A binder for UDP-glycosyltransferase 83A1, from Mesangiospermae, faces a mixed chemical problem. The site combines helices and strands rich in hydrocarbon and aromatic side chains with charged groups and polar backbone. Covering such a surface means displacing water without leaving hydrogen-bonding groups stranded.

The target sequence is: MAAPHVLALPFPAQGHVIPLMQLSHRLVEHGVEVTFVNTEANHALVLDGIHLVGVPDGLPDGDDRKDLGKLIDALSRHMPGYLEELVRRSEASGDTRISWLVADPAMGWAFEVARKLGIRVACFWIASAAFLASMFRIPQLV

The starting binder, a 71-residue miniprotein, is: MTKEEIKEAAKEAKKELNKIQREEYEKIKDKFSESDKELIEIMLDFADLGPIEDEEGGGYDYYPSNIFLIN

Predicted starting complex, target first:
């Protein structure tokens, strides 16, 4: 039986791509097939054994990609169709069908795409120390 | 809170979150194929590694691996 094929979808900003690429490398080491989505504006990371796919983010060349609101908006409008096409092509290619989406929650629109296509989803979340600290009640001073 | 108190609270929160995630996985584990279970368990192990080091080791302010199963 073939190992699962994961579509790995990071939020394409510094600090979010590398951790998911590290998970992807570990998955590949265990025989899991990984297609890693990278934006064409982010060309930096290539790891052996990962099927790296470049997808437009929907912003013009030269636009400020550090404006996260603008980037998030563009991704949500332009990327869903490309992702559907990637999954459908994996079904047609004779390769292992993509059966999992592993995605950053900033790419939350992708969860609906996965539901439409009938594939499983794991949310890969990068949490700040401040946010994690707020998840526990710190003992109150009496 | 001091920065030290925030970092210690974050470490404890991450440890508890990882424990909760494994407990929730065990409740639904039977719904997955053997290959899917292997995949999930690799992801949970990755989340346990926590690439954030403390300040003595030059760590980040972030925990870059929290895994949540969505169905």
């Amino acid at each position: 039986m073939a190992a699962p094929h994961v579509l790995a979808l990071p939020f394409p900003a510094q600090g979010h791509v590398i951790p998911l690429m590290q998970l992807s490398h570990r998955l590949v080491e265990h025989g899991v097939e990984v297609t890693f989505v990278n934006t064409e504006a982010n060309h930096a990371l290539v790891l052996d054994g990962i099927h790296l796919v470049g997808v437009p983010d929907g912003l013009p060349d030269g636009d400020d990609r550090k404006d996260l609101g603008k980037l998030i908006d563009a991704l949500s409008r332009h990327m869903p169709g490309y992702l559907e096409e990637l999954v459908r092509r994996s079904e047609a290619s004779g390769d292992t069908r993509i059966s999992w989406l592993v995605a950053d929650p900033a790419m939350g629109w992708a969860f609906e795409v996965a539901r439409k296509l009938g594939i499983r989803v794991a949310c890969f979340w990068i949490a700040s120390a401040a946010f994690l600290a707020s998840m526990f009640r710190i003992p109150q001073l009496v | 809170m001091t920065k030290e108190e925030i970092k210690e609270a974050a470490k404890e929160a991450k440890k508890e979150l990882n424990k909760i995630q494994r407990e929730e996985y065990e409740k639904i584990k039977d719904k997955f194929s053997e290959s899917d279970k292997e995949l999930i368990e690799i992801m949970l192990d990755f989340a346990d590694l926590g690439p954030i080091e403390d300040e003595e080791g030059g760590g980040y302010d972030y925990y870059p691996s929290n895994i949540f199963l969505i169905n």

Every structure here is predicted, and every statement about binding is inferred from those structures rather than measured. All mutations are in the binder. Each variant is built on, and compared with, the incumbent, the best design up to that point.

Problem. What does S35E/Y60D/P64V do to the starting design?

Solution. Predicted affinity increases, and this variant becomes the incumbent. In the binder's strand, P64 only grazes the target, whereas V64 forms a backbone hydrogen bond with target A127 and packs against L132. Valine generally suits a strand better than proline. In the second helix, E35 adds target M1 to the P4 contact that serine makes, while loop position 60 has no steady partner before or after. The credit cannot be divided among the three.

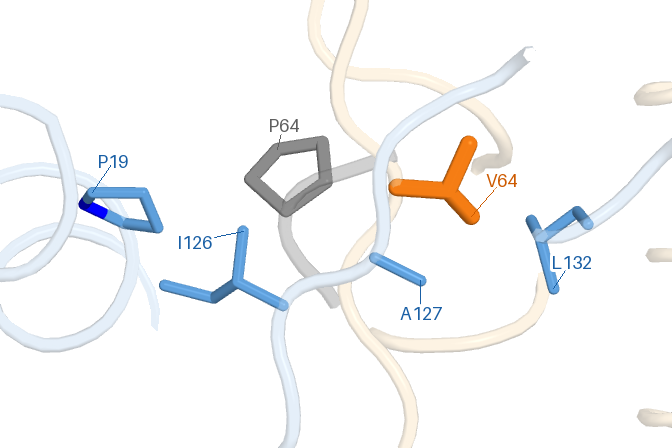
P64V beside target P19, I126, A127 and L132, with the old side chain gray, the new one orange and the target blue. Only one of the repeated predictions is pictured each time, with dashes for its possible hydrogen bonds; the text counts only contacts that most of the models share.

Problem. How does L39P/Y62I/Y63F compare?

Solution. It is far inferior by the score. Binder L39, in the second helix, nestles among target P4, V6, L27, V32 and W100, but proline reaches only P4. I62 keeps the backbone bond to target A129, and F63 keeps tyrosine's contacts. The likeliest cause is the emptied hydrophobic pocket, perhaps compounded by proline straining the helix.

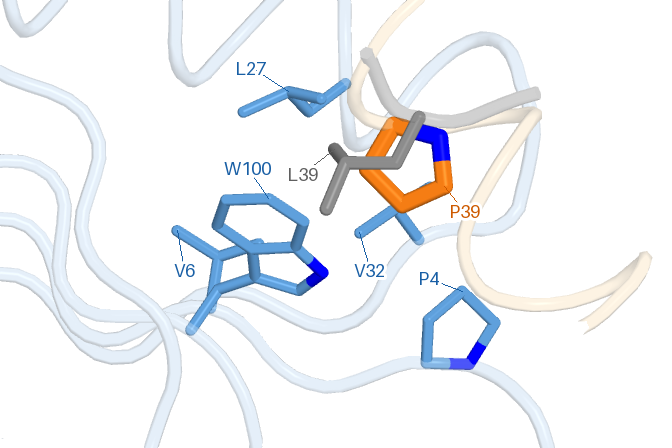
L39P with target P4, V6, L27, V32 and W100.

Problem. What follows from swapping isomers in L17I/I40L?

Solution. Predicted affinity decreases. In the first helix, L17 rests on target F136, while I17 merely brushes L132 and M135. Position 40 still meets target W100, although binder L69 loses that contact. Even at equal volume, side-chain shape appears to matter.

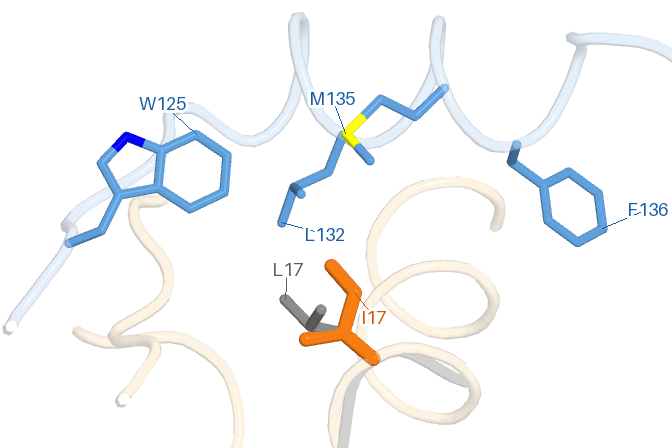
L17I near target W125, L132, M135 and F136.

Problem. Is E12D/I67N/F68T helpful, harmless or harmful?

Solution. It is predicted to be harmful. The binder's strand gives up I67 packing on target F124, F68 packing on W125, and the F68 backbone bond to C123. Small polar replacements probably cover these aromatic rings poorly. Position 12 has no steady target contact with either acid.

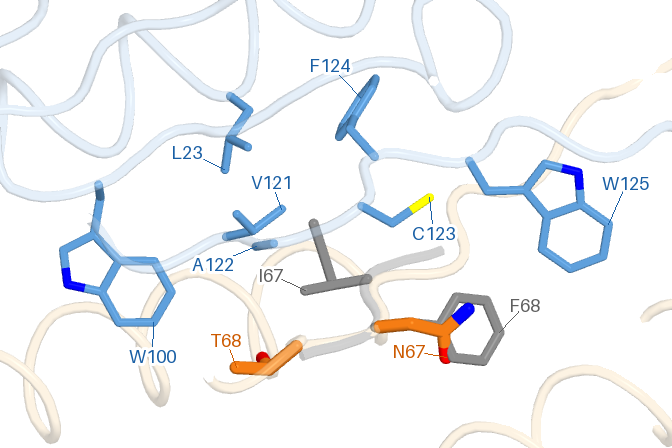
F68T and I67N with target V121 through W125, L23 and W100.

Problem. Where does Y62R/I67L leave the design?

Solution. Predicted affinity is about unchanged, so the incumbent stays. Loop residue 62 trades its backbone bond with target A129 for packing on I126, and strand residue 67 moves from target F124 to A122. Leucine preserves hydrophobic character, which may explain why this variant is tolerated where the one with asparagine is not.

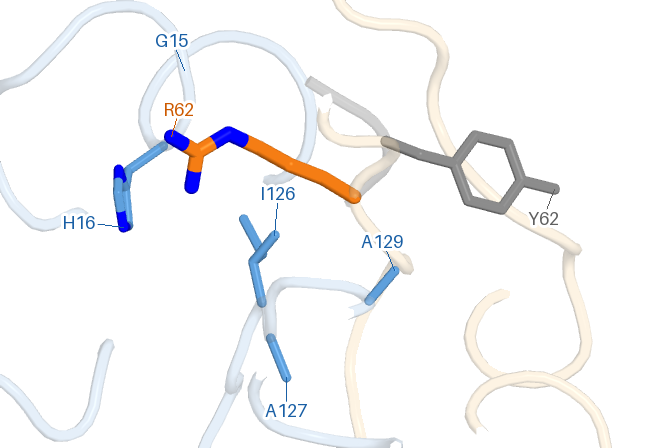
Y62R among target G15, H16, I126, A127 and A129.

Problem. What is the effect of A13V/Y63I?

Solution. The pair is predicted to be harmless, with no gain, and is not kept. V13 touches target L132 and F136 just as alanine does. Strand residue 63 retains target I126 and exchanges S128 for P19. Elsewhere, binder E56 gains hydrogen bonds to the target backbone at G15 and I18, while binder E16 leaves F136. Gains and losses may cancel.

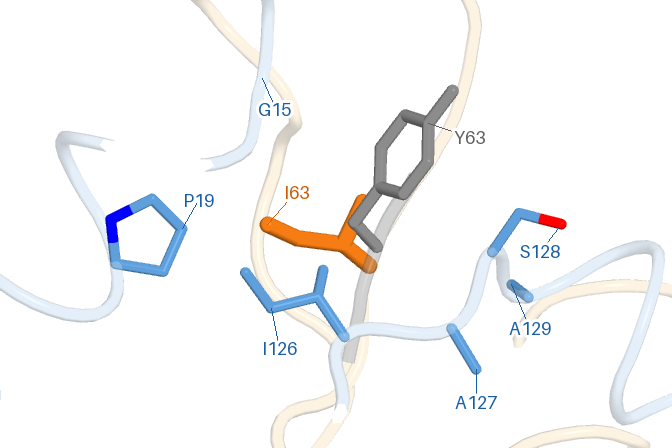
Y63I with target G15, P19 and I126 through A129.

Problem. How do the larger side chains of A9M/L39W fare?

Solution. The variant is inferior by the score. W39 keeps leucine's partners and adds target V102, but binder E35 comes off target P4. In the first helix, M9 retains target A133 and loses I138. Tryptophan may crowd the pocket, though the contacts do not establish this.

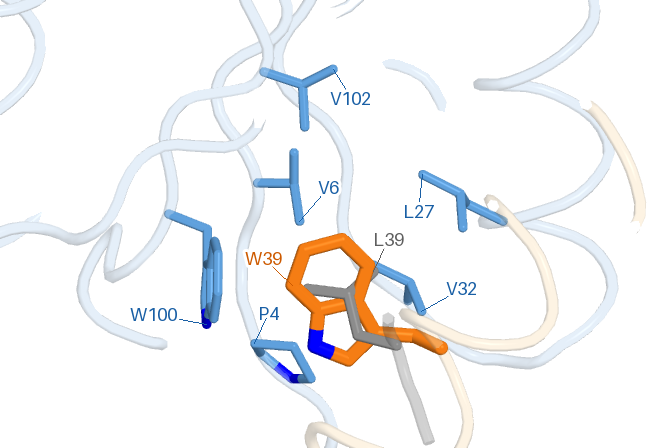
L39W surrounded by target P4, V6, L27, V32, W100 and V102.

Problem. What happens with F32L/V64P/S65R?

Solution. Predicted affinity falls. Loop residue F32 lies against target W100 and R120, whereas leucine scarcely reaches R120. P64 preserves the A127 backbone bond and L132 packing, and R65 adds target I126 to serine's F124 contact. Binder L69 also leaves W100, so thinner coverage of that tryptophan is a plausible cause.

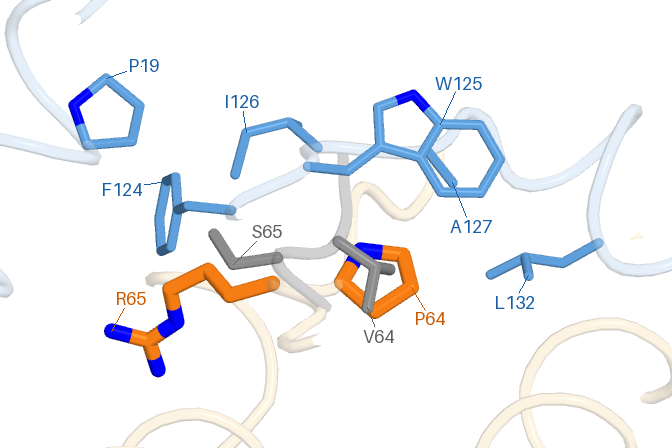
V64P and S65R beside target P19, F124 through A127, and L132.

Problem. Does L17W/Y63F change the prediction?

Solution. Yes, it is predicted to be harmful. W17 abandons target F136 for W125, while F63 keeps target I126 and S128 and adds A127. Since removing the tyrosine hydroxyl costs no packing, suspicion falls on the bulky tryptophan, although it is not tested alone.

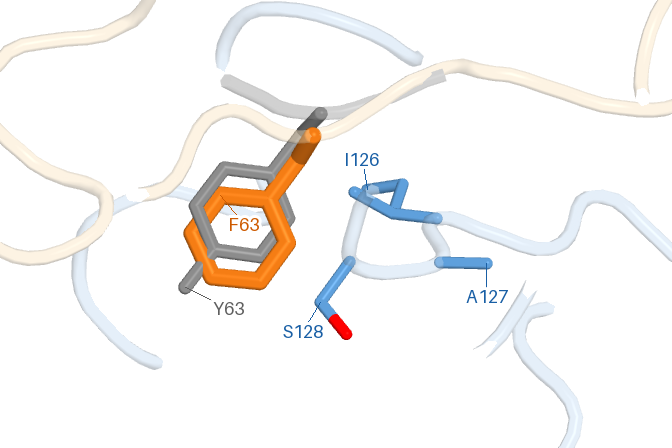
Y63F next to target I126, A127 and S128.

Problem. What comes of A9I/Y63I?

Solution. This variant is superior by the score and becomes the incumbent. I63 again packs on target P19 and I126, and binder E56 again engages the target's loop, here bonding with Q14 and the G15 backbone. A smaller residue at 63 may let E56 approach. I9 keeps target A133 but not I138, and binder L17 leaves F136. Because Y63I brings no gain alongside A13V, the benefit belongs to the combination.

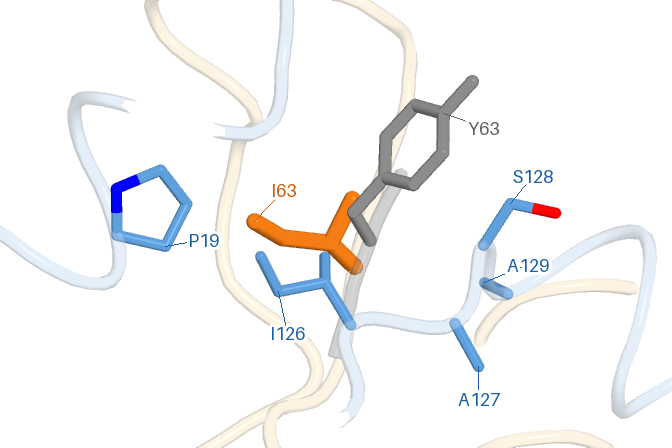
Y63I with target P19 and I126 through A129.

Problem. How does E56S/V64I/N71V affect the interface?

Solution. Predicted affinity decreases. Binder E56 hydrogen-bonds to the target backbone from G15 through I18, and serine makes no steady contact. A carboxylate suits backbone amides near the start of a helix, and serine is probably too short to substitute. I64 keeps the A127 backbone bond but shifts its packing from target A127 to A129. The terminal residue 71 loses only faint contacts.

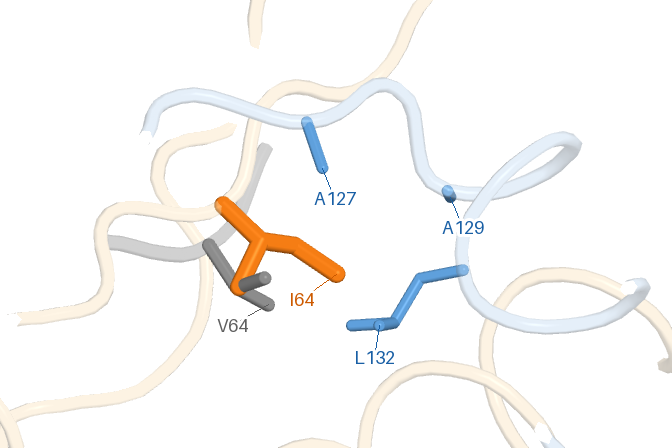
V64I beside target A127, A129 and L132.

Problem. What should we expect from F32L/L69M/N71D?

Solution. Predicted affinity drops sharply. Both L32 and strand residue M69 lose target W100. M69 instead packs on target F111 and V121 and bonds to the V121 backbone, a role binder I70 has in the starting design, which suggests that the strand slips. D71 has no steady partner, and binder E56 loses part of its hold on the target's loop.

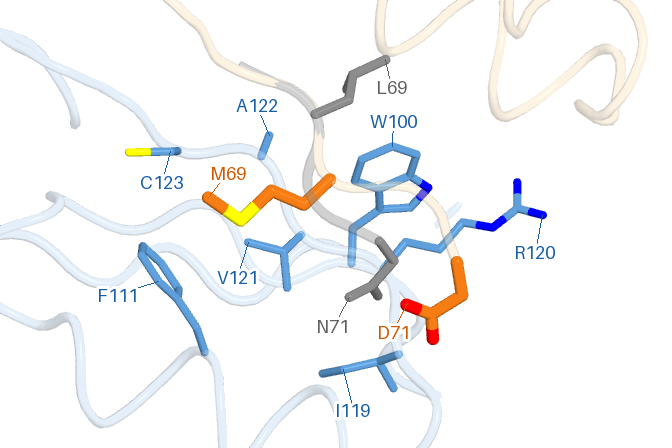
L69M and N71D with target W100, F111 and I119 through C123.

Problem. How does F32W/I42F/L69S rank?

Solution. It is far inferior by the score. W32 keeps target W100 and R120, and F42, in the second helix, adds R26 to L27 and H30. However, S69 exchanges W100 packing for a backbone bond to target V121, and binder L39 loses target P4, V6 and L27. The larger rings may pry the helix away, though the change at 69 could also be responsible.

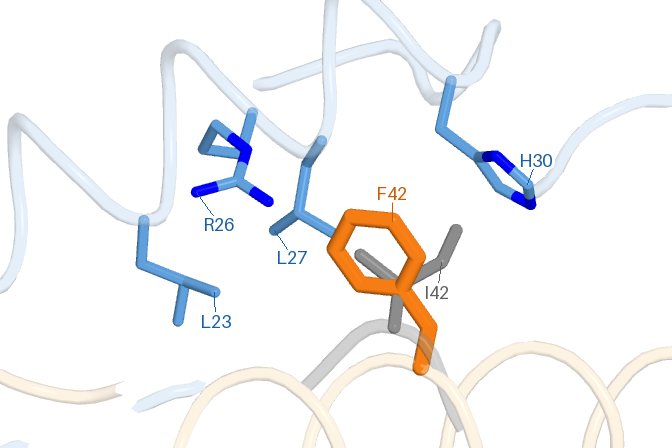
I42F facing target L23, R26, L27 and H30.

Problem. What does M43Q/I63V/N71L do?

Solution. It is predicted to be very harmful. M43, in the second helix, packs on target L23 and A122, while glutamine makes only glancing contacts, probably because its amide suits this nonpolar patch poorly. The shorter V63 loses firm contact with target P19 and I126, and L71 finds no steady partner. Binder F32 and L39 also lose some packing.

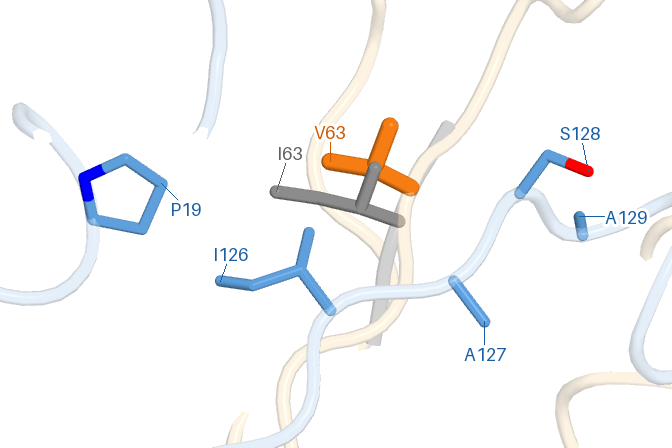
I63V with target P19 and I126 through A129.

Problem. What is the result of E55Q/L69D?

Solution. Predicted affinity decreases steeply. D69, like methionine and serine before it, leaves target W100 and bonds to the V121 backbone. Loop residue 55 loses only a passing touch with target Q22, but neighboring E56 loses its bonds to target Q14 and G15. The shared pattern suggests that leucine at 69 helps hold the strand in register.

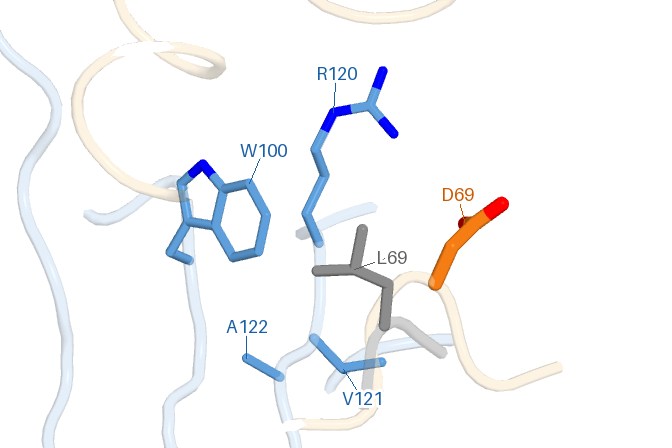
L69D near target W100, R120, V121 and A122.

Problem. How does V64L/N71H fare?

Solution. It is inferior by the score. Like isoleucine, L64 keeps the A127 backbone bond and L132 contact while shifting its packing from target A127 to A129. H71 has no steady partner, and binder E56 again loses target Q14 and G15. Extra bulk at 64 may nudge the adjoining loop, but the local contacts explain little.

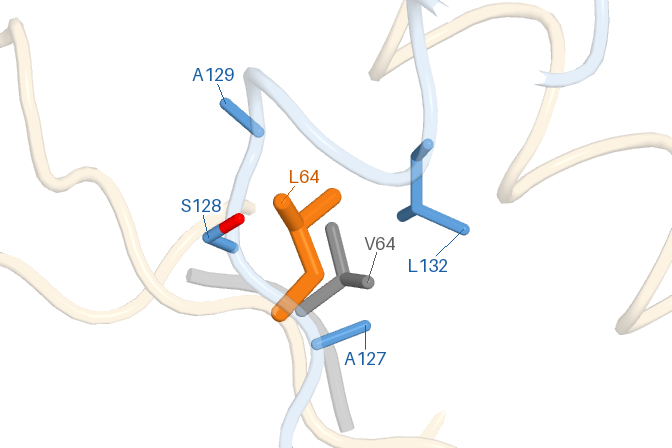
V64L beside target A127, S128, A129 and L132.

Problem. What happens with A13P/K31Q/G59P?

Solution. Predicted affinity increases, and the variant takes over as incumbent. P13, in the first helix, keeps alanine's contacts with target L132 and F136. Q31 forms a backbone hydrogen bond to target R120, which lysine only grazes, and removes a positive charge near that arginine. P59 lightly touches target Q14 and may stiffen the loop carrying E56. No mutation is isolated.

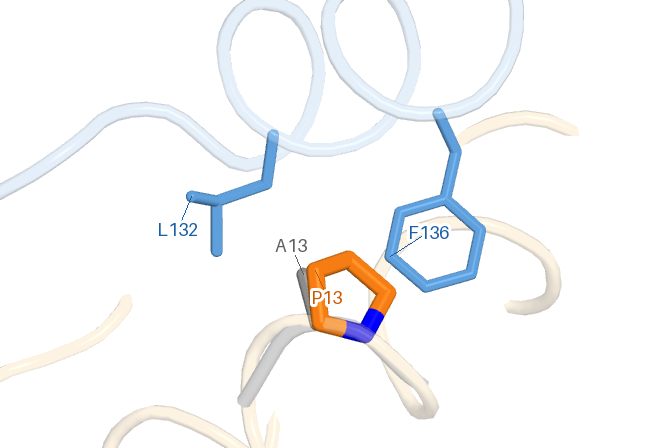
A13P against target L132 and F136.

This is the best design overall. It carries S35E/Y60D/P64V, A9I/Y63I and A13P/K31Q/G59P, is far superior to the start by the score, and has a confidently predicted interface.

Its sequence is: MTKEEIKEIAKEPKKELNKIQREEYEKIKDQFSEEDKELIEIMLDFADLGPIEDEEGGPDDYIVSNIFLIN

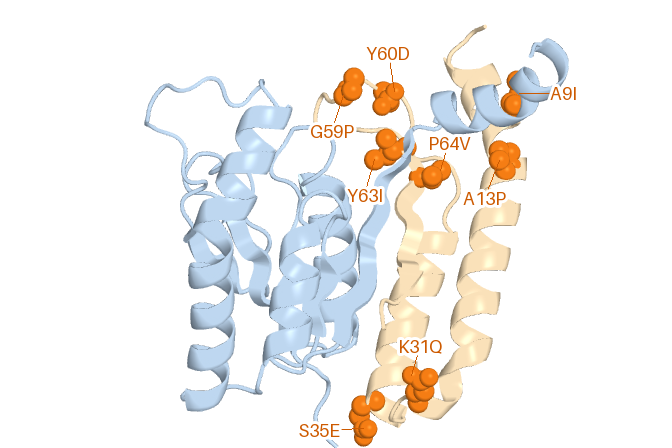
The final complex, with the target pale blue, the binder pale orange and the side chains that differ from the start as orange spheres.

For this target, the predictions favor a binder strand that pairs with the backbone at V121, C123, W125 and A127. Along that strand they favor binder I63 against target I126, a compact V64, hydrophobic residues at 67 and 68 over target F124 and W125, and L69 on target W100. The second helix is best served by L39 in its nonpolar pocket and M43 against target L23, with binder D36 pairing with target R120 and an aromatic residue at loop position 32 covering W100. The first helix lays nonpolar side chains on target A129, L132, A133 and F136, while binder E56 supplies an acid for the backbone from G15 through I18.

The predictions disfavor variants with proline or tryptophan at binder position 39, polar residues at 43 and 67 to 69, leucine at 32, or the replacements tried for L17, V64 and L69. Since mutations always come in groups here, these preferences are inferences from combinations.